# Editing a nanobody against a C-type lysozyme inhibitor domain

The starting design is a nanobody that rests against strands and loops of its target, a C-type lysozyme inhibitor domain-containing protein from Alteromonadales.

Starting design: QLQLVESGGGLVQAGGSMRLSCAASRNIGDRPVGWHRQAPGKQRELVAKIFLDVTKYADSVKGRFTISRDNTKNTVYLQMNSLKVEDTAVYYCAARDPSGKWAYWGQGTQVTVSS

Target: MKVYLALIAILLSLTACSDLKTSTAYQCDDESVKLNIINNSEAELIFNNKVHVLNHEKSASGNKYISEEVLFWGKGKEAMLIIAGKKRQCTKV

In silico complex, binder last:
Amino acid sequence: MKVYLALIAILLSLTACSDLKTSTAYQCDDESVKLNIINNSEAELIFNNKVHVLNHEKSASGNKYISEEVLFWGKGKEAMLIIAGKKRQCTKV
Amino acid sequence: QLQLVESGGGLVQAGGSMRLSCAASRNIGDRPVGWHRQAPGKQRELVAKIFLDVTKYADSVKGRFTISRDNTKNTVYLQMNSLKVEDTAVYYCAARDPSGKWAYWGQGTQVTVSS
Repeated sequence: MKVYLALIAILLSLTACSDLKTSTAYQCDDESVKLNIINNSEAELIFNNKVHVLNHEKSASGNKYISEEVLFWGKGKEAMLIIAGKKRQCTKV
Repeated sequence: QLQLVESGGGLVQAGGSMRLSCAASRNIGDRPVGWHRQAPGKQRELVAKIFLDVTKYADSVKGRFTISRDNTKNTVYLQMNSLKVEDTAVYYCAARDPSGKWAYWGQGTQVTVSS
């Protein structure tokens, strides 16, 4: 009961990582955030030990990743993160 | 404290149009906002949702209903066209809290579509 749930989560993460093209760490205000680009249309945002699946959306500048609930919009070393209406300024680590 | 007040409901004939408004007591910000409805004897269902420029609709209303927002008025709208008797329900506006739950609800506004 104790260890098997953690091992399953790790195995699922390894499977997702085998498909990763890039993984980038950010500091968003006082929070650590990771963006894992899976393919040309999908990314995973890891925030507060939760995984948010985001879709790549065309934008005039930067790289915009969005779901029905979360926006991550990066440009250069900087990004903006919006979750549940709270906006955070992010910088690459 | 965020408060939501719906308006614009009433009686309309089938094939008609109606616009519902959801006025917020303060800036909604970038919160996802949704219109839900509950018909007599049925469970409440999400009808339309808006977050920034992303919208989502229930299959039963696609092409007939449009959700939009006016940030200068802290108001979210539901434009309902080609109304059907099946659209009769109490319509509720709701907004997400920081945990992602529909935590802020209006009192509801009755929409009645007659044949």

Numbering is sequential along each chain, with no antibody scheme. All structures here are computed, and every verdict on binding comes from a predicted interface score rather than a measurement.

In the binder's CDR2, F51 lies against target I66, E68, E69, V70, L71 and I82, flanked by binder L52 and V54. Binder K49, K56 and R96 form salt bridges with the target's acidic E68–E69 loop, which binder P32 also touches. Binder D30 pairs with target K87, and binder D53 with target K64, close to the like charge of target E57.

Each design edits the template, meaning the best design so far, and is compared with it.

## 1. D30Y/V54F

Binder D30, in CDR1, touches target I82 and pairs with K87, while binder V54 meets target I66 and E68. What happens when both become aromatic?

Result: Predicted affinity decreases, and no reliable pose emerges. A lost charge pair or crowding at position 54 could be responsible.

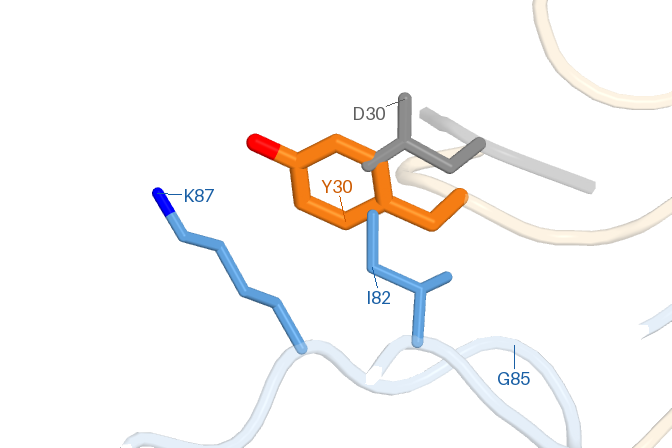
D30Y beside target I82, G85 and K87, with the old side chain gray, the new one orange and target residues blue. Throughout, dashed lines are the polar contacts of just the one model drawn; the text follows the consensus of the predictions, so the two can differ.

## 2. L52I

Binder L52 rests on the target's strand residues I66 and L71. Does moving its branch point matter?

Result: The design is superior by the score and becomes the template. I52 keeps target I66 but leaves L71, and binder V54 gains target S67. Branching nearer the backbone may settle CDR2 differently against the target.

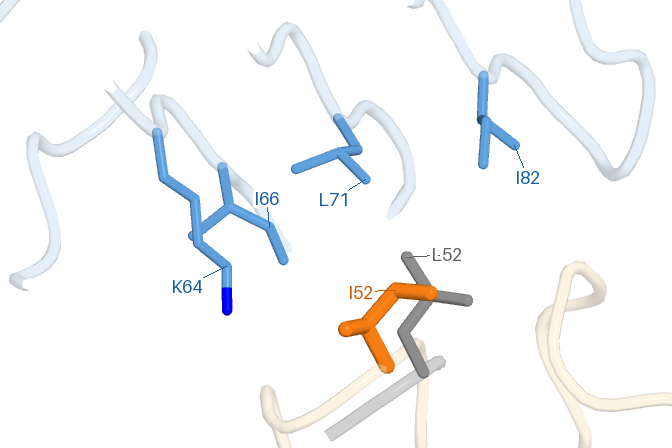
L52I with target K64, I66, L71 and I82.

## 3. D30Y

Binder D30 still contacts target I82 and forms a salt bridge with K87. What does tyrosine do on its own?

Result: Predicted affinity is essentially unchanged, so the template keeps D30. Y30 touches target I82 and G85, and that added contact may offset the lost salt bridge.

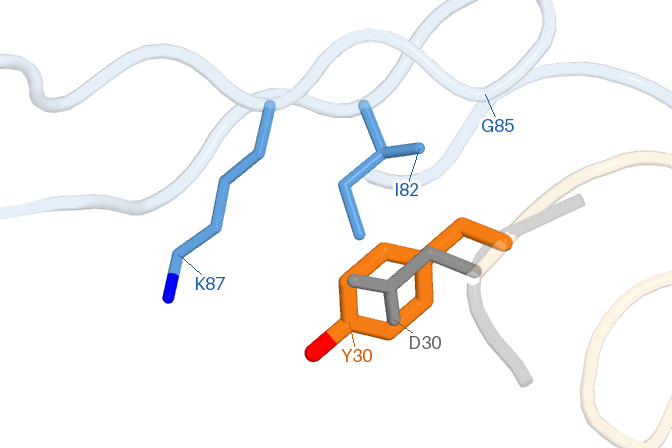
D30Y with target I82, G85 and K87.

## 4. R31A/F51L

Binder R31 only grazes target G85, whereas binder F51 spans target I66, E68 through L71, and I82. How do smaller side chains fare?

Result: This design is predicted to bind far worse and cannot be placed with confidence. Losing the broadly engaged ring is the likelier cause, though the edits are not separated.

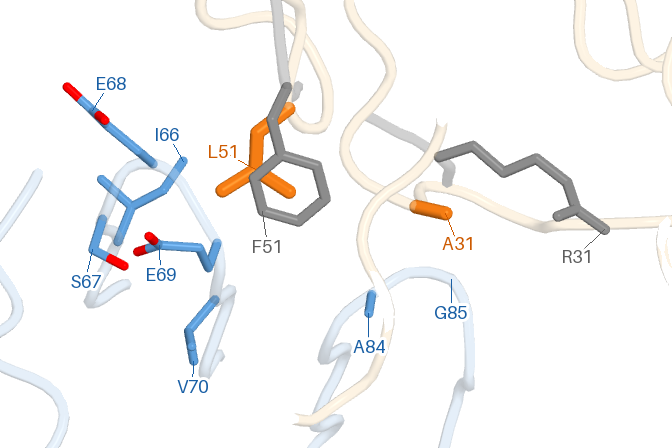
F51L and R31A with target I66, S67, E68, E69, V70, A84 and G85.

## 5. K49N/D97K

Binder K49 forms salt bridges with target E68 and E69, and binder D97, in CDR3, just brushes target A84. What follows from removing one lysine and introducing another?

Result: The pair is predicted to destabilize the complex, leaving its geometry uncertain. A lysine at 97 probably cannot replace one beside the glutamates, and it may also disturb CDR3.

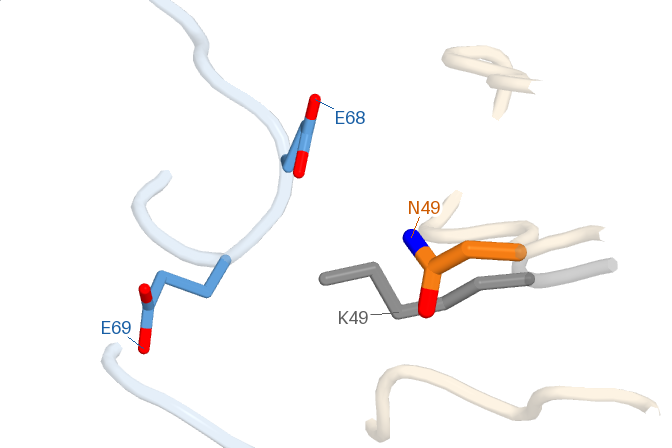
K49N with target E68 and E69.

## 6. P98D

Binder P98, in CDR3, has only marginal contact with target A84. What does an acidic residue do here?

Result: By the score, the design is level with the template and is not kept. D98 touches target K86 without a salt bridge, so the opposite charges apparently contribute little.

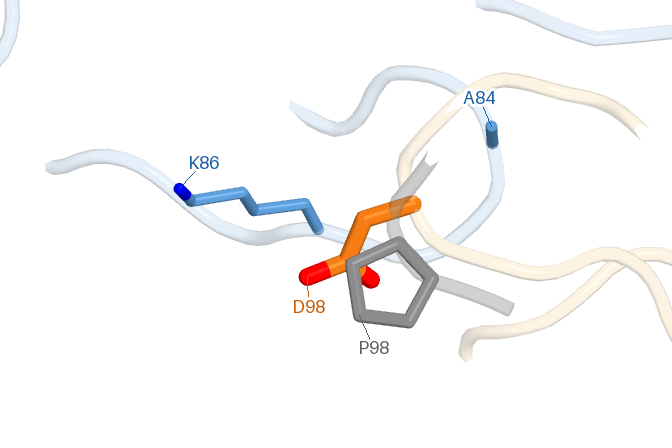
P98D with target A84 and K86.

## 7. P98E

Glutamate reaches one carbon farther than aspartate. How does it compare with binder P98, which skims target A84?

Result: Predicted binding stays about the same, and P98 remains. E98 also meets target K86 with no salt bridge. Water may screen charges at this edge of the interface.

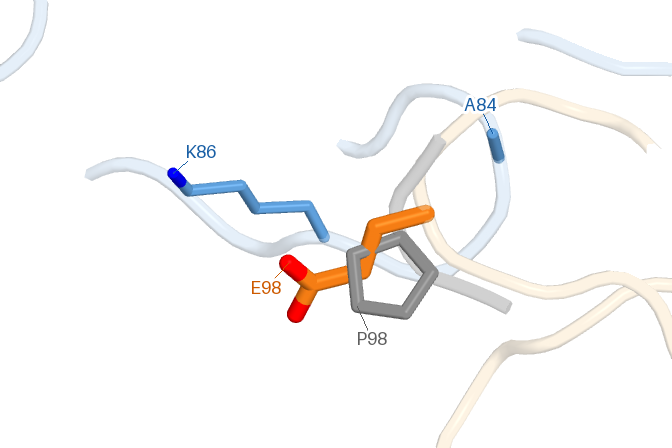
P98E with target A84 and K86.

## 8. D97P

Binder D97 scarcely reaches target A84. What is the effect of proline in its place?

Result: Predicted affinity decreases sharply, with no dependable pose. Direct contacts do not explain this. Proline restricts the backbone and removes its amide hydrogen, so it may distort CDR3 and displace neighbouring R96 from target E69.

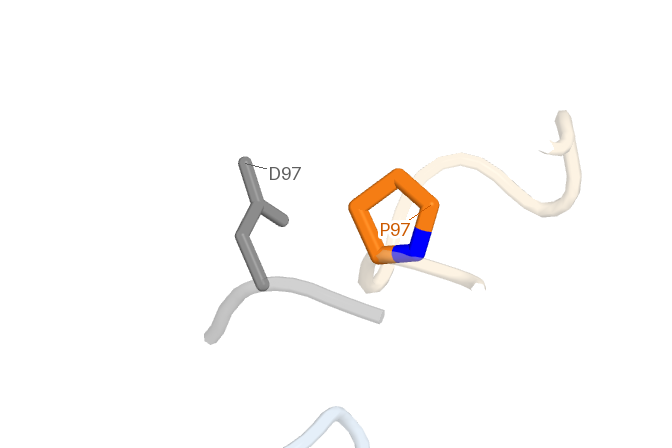
D97P, with no target residue near enough to draw.

## 9. V54Y

Binder V54 sits against target I66, S67 and E68, where a strand gives way to a loop. How does tyrosine suit this spot?

Result: The design is inferior by the score, and its placement is unresolved. The ring may be too large for the space, a reading that also fits design 1 with its V54F.

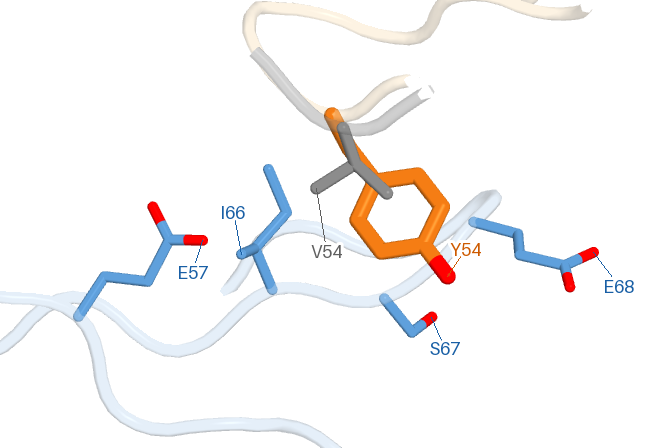
V54Y with target E57, I66, S67 and E68.

## 10. F51N/I52F

Binder F51 covers the patch around target I66, L71 and I82, while binder I52 touches only I66. What if position 51 turns polar and the ring moves next door?

Result: These edits are predicted to destabilize the complex greatly, and no trustworthy pose is found. Asparagine is probably a poor partner for the nonpolar patch, and F52 may add crowding of its own.

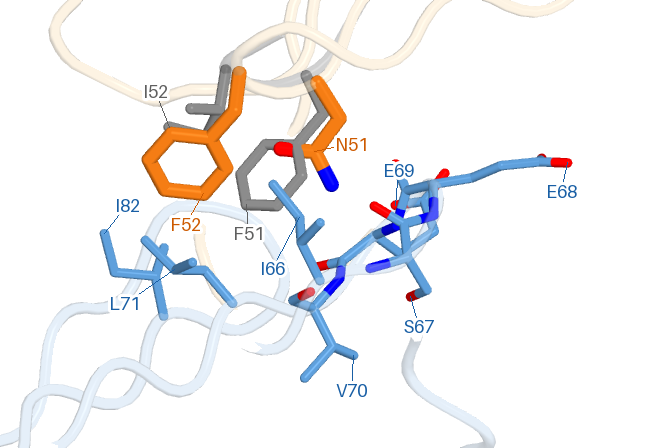
F51N/I52F overlaid on the template's pose, with target I66, S67, E68, E69, V70, L71 and I82.

## 11. K56N

Binder K56, in CDR2, lies along target E68 and forms a salt bridge with it. How does a shorter, neutral side chain compare?

Result: The design is predicted to bind much worse, with no well-defined pose. Asparagine lacks both the charge and the reach of lysine, which suggests that this pairing matters even with binder K49 available to the same glutamate.

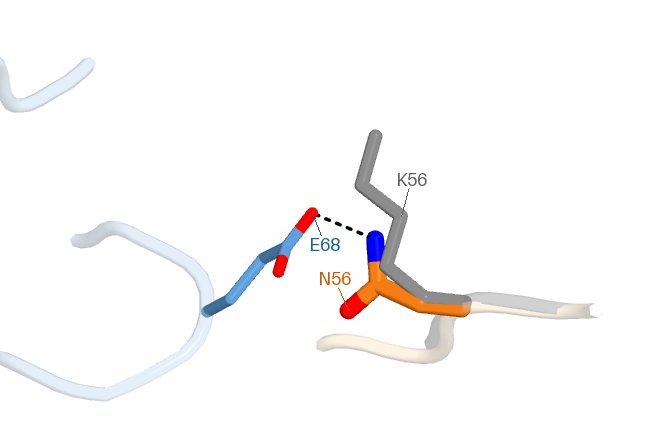
K56N with target E68.

## 12. F51V

Binder F51 touches the target's E68–V70 loop and strand residues I66, L71 and I82. What happens with valine, which is also hydrophobic?

Result: This design is far inferior by the score, and its contacts cannot be assigned reliably. Hydrophobicity alone seems insufficient, as valine probably cannot span the surface that the ring covers.

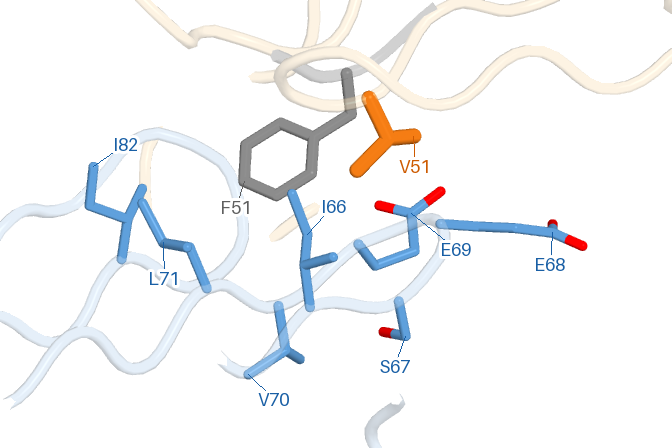
F51V overlaid on the template's pose, with target I66, S67, E68, E69, V70, L71 and I82.

## 13. G29A

Binder G29, in CDR1, makes no consistent contact with the target. What does adding a methyl group do?

Result: Predicted affinity increases, and G29A joins L52I in the template. A29 has no lasting target contact either, so the effect is presumably indirect, perhaps through a less flexible CDR1. In this new template, binder D30 has a backbone hydrogen bond to target G85 and no longer shows its salt bridge to K87.

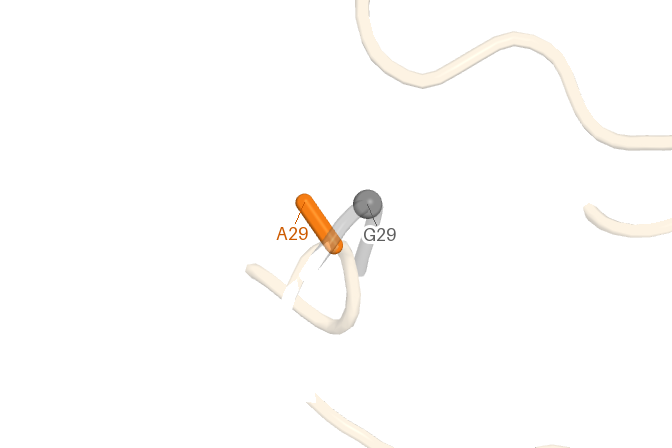
G29A, with no target residue near enough to draw.

## 14. D30S/F51L

Binder D30 now touches target I82 and G85, and binder F51 still covers the nonpolar patch and adjoining loop. How do serine and leucine fare in their places?

Result: A large decrease in predicted affinity follows, and the pose is uncertain. Neither edit is isolated, but the outcome matches every other design lacking F51, pointing to the missing ring.

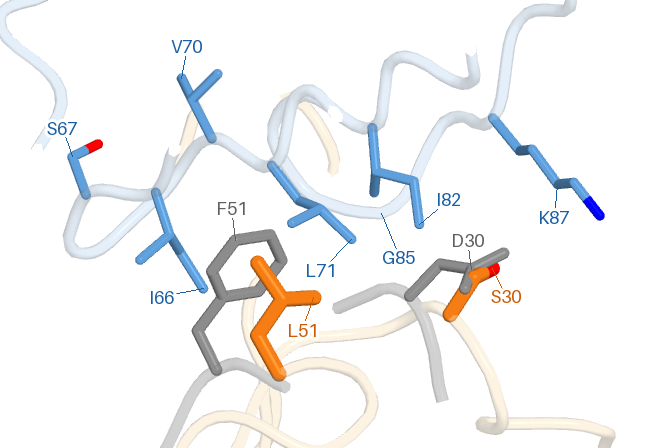
F51L and D30S with target I66, S67, V70, L71, I82, G85 and K87.

## 15. D30Y/A103G

Binder D30 contacts target I82 and G85, bonding to the latter backbone to backbone. Binder A103, in CDR3, has no persistent target contact. What do tyrosine and glycine do together?

Result: The design is predicted to bind better, and both edits enter the template. Y30 keeps the hydrogen bond and lies against target I82, G85 and K87, while G103 forms no stable contact. D30Y alone was neutral on an earlier template, so the gain could reflect a better tyrosine fit beside A29, a CDR3 adjustment through G103, or both.

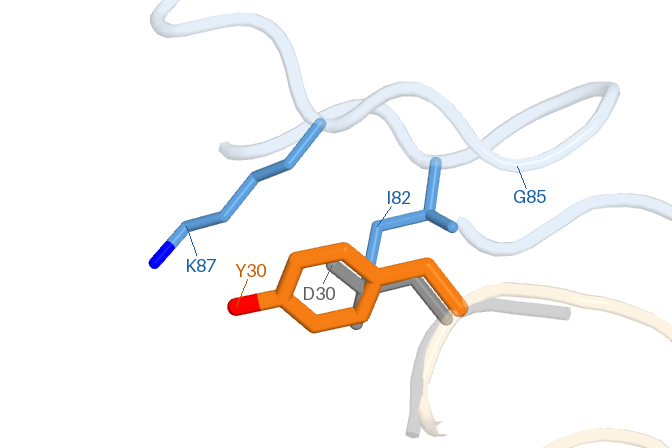
D30Y with target I82, G85 and K87.

## 16. P32N

Binder P32, in CDR1, rests against target E69. What comes of a side chain that can form hydrogen bonds?

Result: The edit is predicted to destabilize the complex. N32 hydrogen-bonds to target E69 and the backbone of E68, and binder I52 gains target L71. However, target G85 loses its backbone bond to binder Y30 and its contact with binder R31. Proline may hold CDR1 in a shape worth more than the new bonds.

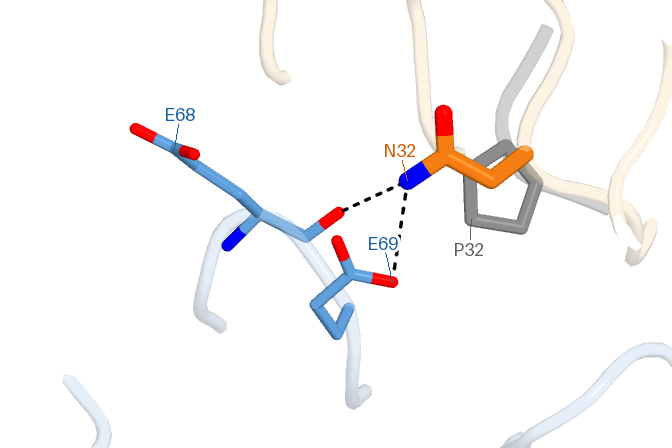
P32N with target E68 and E69.

## 17. P32N/K49F

Binder P32 touches target E69, and binder K49 pairs with both E68 and E69. What if asparagine at 32 comes with a ring at 49?

Result: By the score, this design is far inferior to the template. F49 touches target E68 but cannot form salt bridges, and N32 bonds only to that residue's backbone. Binder R96 gains a salt bridge to target E68, and binder I52 reaches target L71. Meanwhile, binder Y30 loses its bond to target G85, and binder V54 leaves target S67 and E68. The drop exceeds that of P32N alone, plausibly because the charge of K49 is gone.

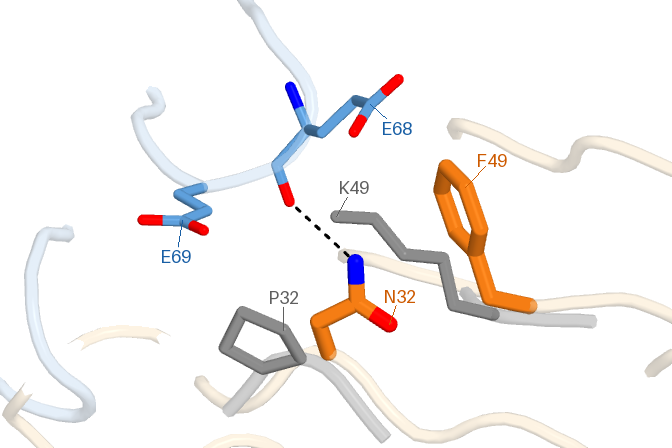
K49F and P32N with target E68 and E69.

## 18. P32T/R96E

Binder P32 and R96 both meet target E69, the arginine through a salt bridge. What do threonine and a charge reversal bring?

Result: Predicted affinity decreases steeply, and the binder has no convincing placement. E96 would probably repel the acidic loop, though losing the proline may also contribute.

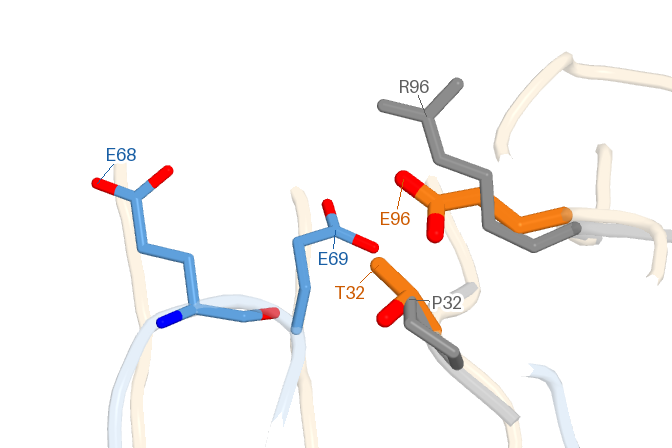
R96E and P32T overlaid on the template's pose, with target E68 and E69.

## 19. P98M

Binder P98 remains at the fringe of target A84. Does a long nonpolar side chain change anything?

Result: The design roughly ties with the template by the score and is not adopted. M98 likewise only grazes target A84, apparently finding little surface to bury.

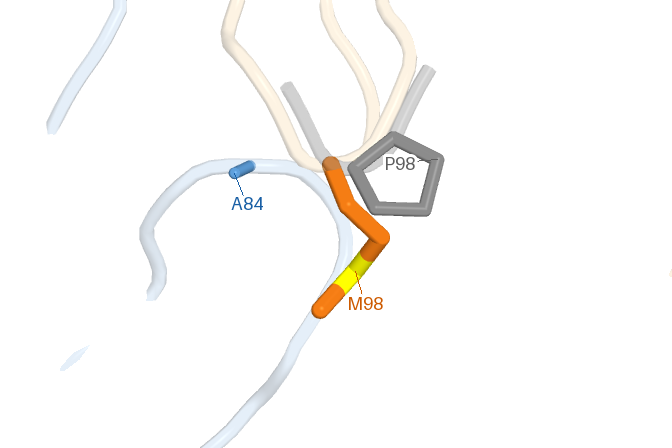
P98M with target A84.

## What this target wants from a binder

The best design overall is design 15, carrying G29A/D30Y/L52I/A103G. It is predicted to bind far better than the starting design, with moderate confidence in the modelled interface.

Final design: QLQLVESGGGLVQAGGSMRLSCAASRNIAYRPVGWHRQAPGKQRELVAKIFIDVTKYADSVKGRFTISRDNTKNTVYLQMNSLKVEDTAVYYCAARDPSGKWGYWGQGTQVTVSS

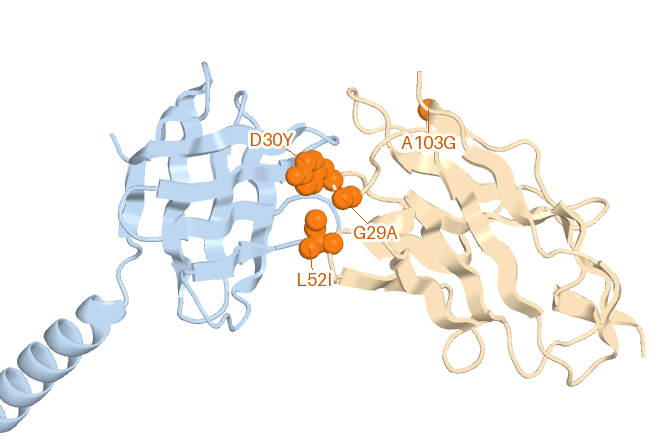
The whole final complex, with the target pale blue, the binder pale orange and side chains that differ from the start as orange spheres.

The predictions favor a broad hydrophobic contact with positive charges beside it. Binder F51 supplies the ring that covers target I66, V70, L71 and I82, while binder K49, K56 and R96 pair with target E68 and E69. Single edits support F51 and K56 directly, whereas the evidence for K49 and R96 comes from paired edits.

Around this core, they favor compact, branched side chains at binder positions 52 and 54, with alanine at 29 and proline at 32 in a CDR1 whose backbone bonds to target G85. Binder Y30 and G103 are favored as a pair, and position 98 is indifferent to the replacements tried.

The predictions argue against shrinking binder F51, removing or reversing the charges that face the acidic loop, placing a ring at 54 or proline at 97, and trading P32 for extra hydrogen bonds.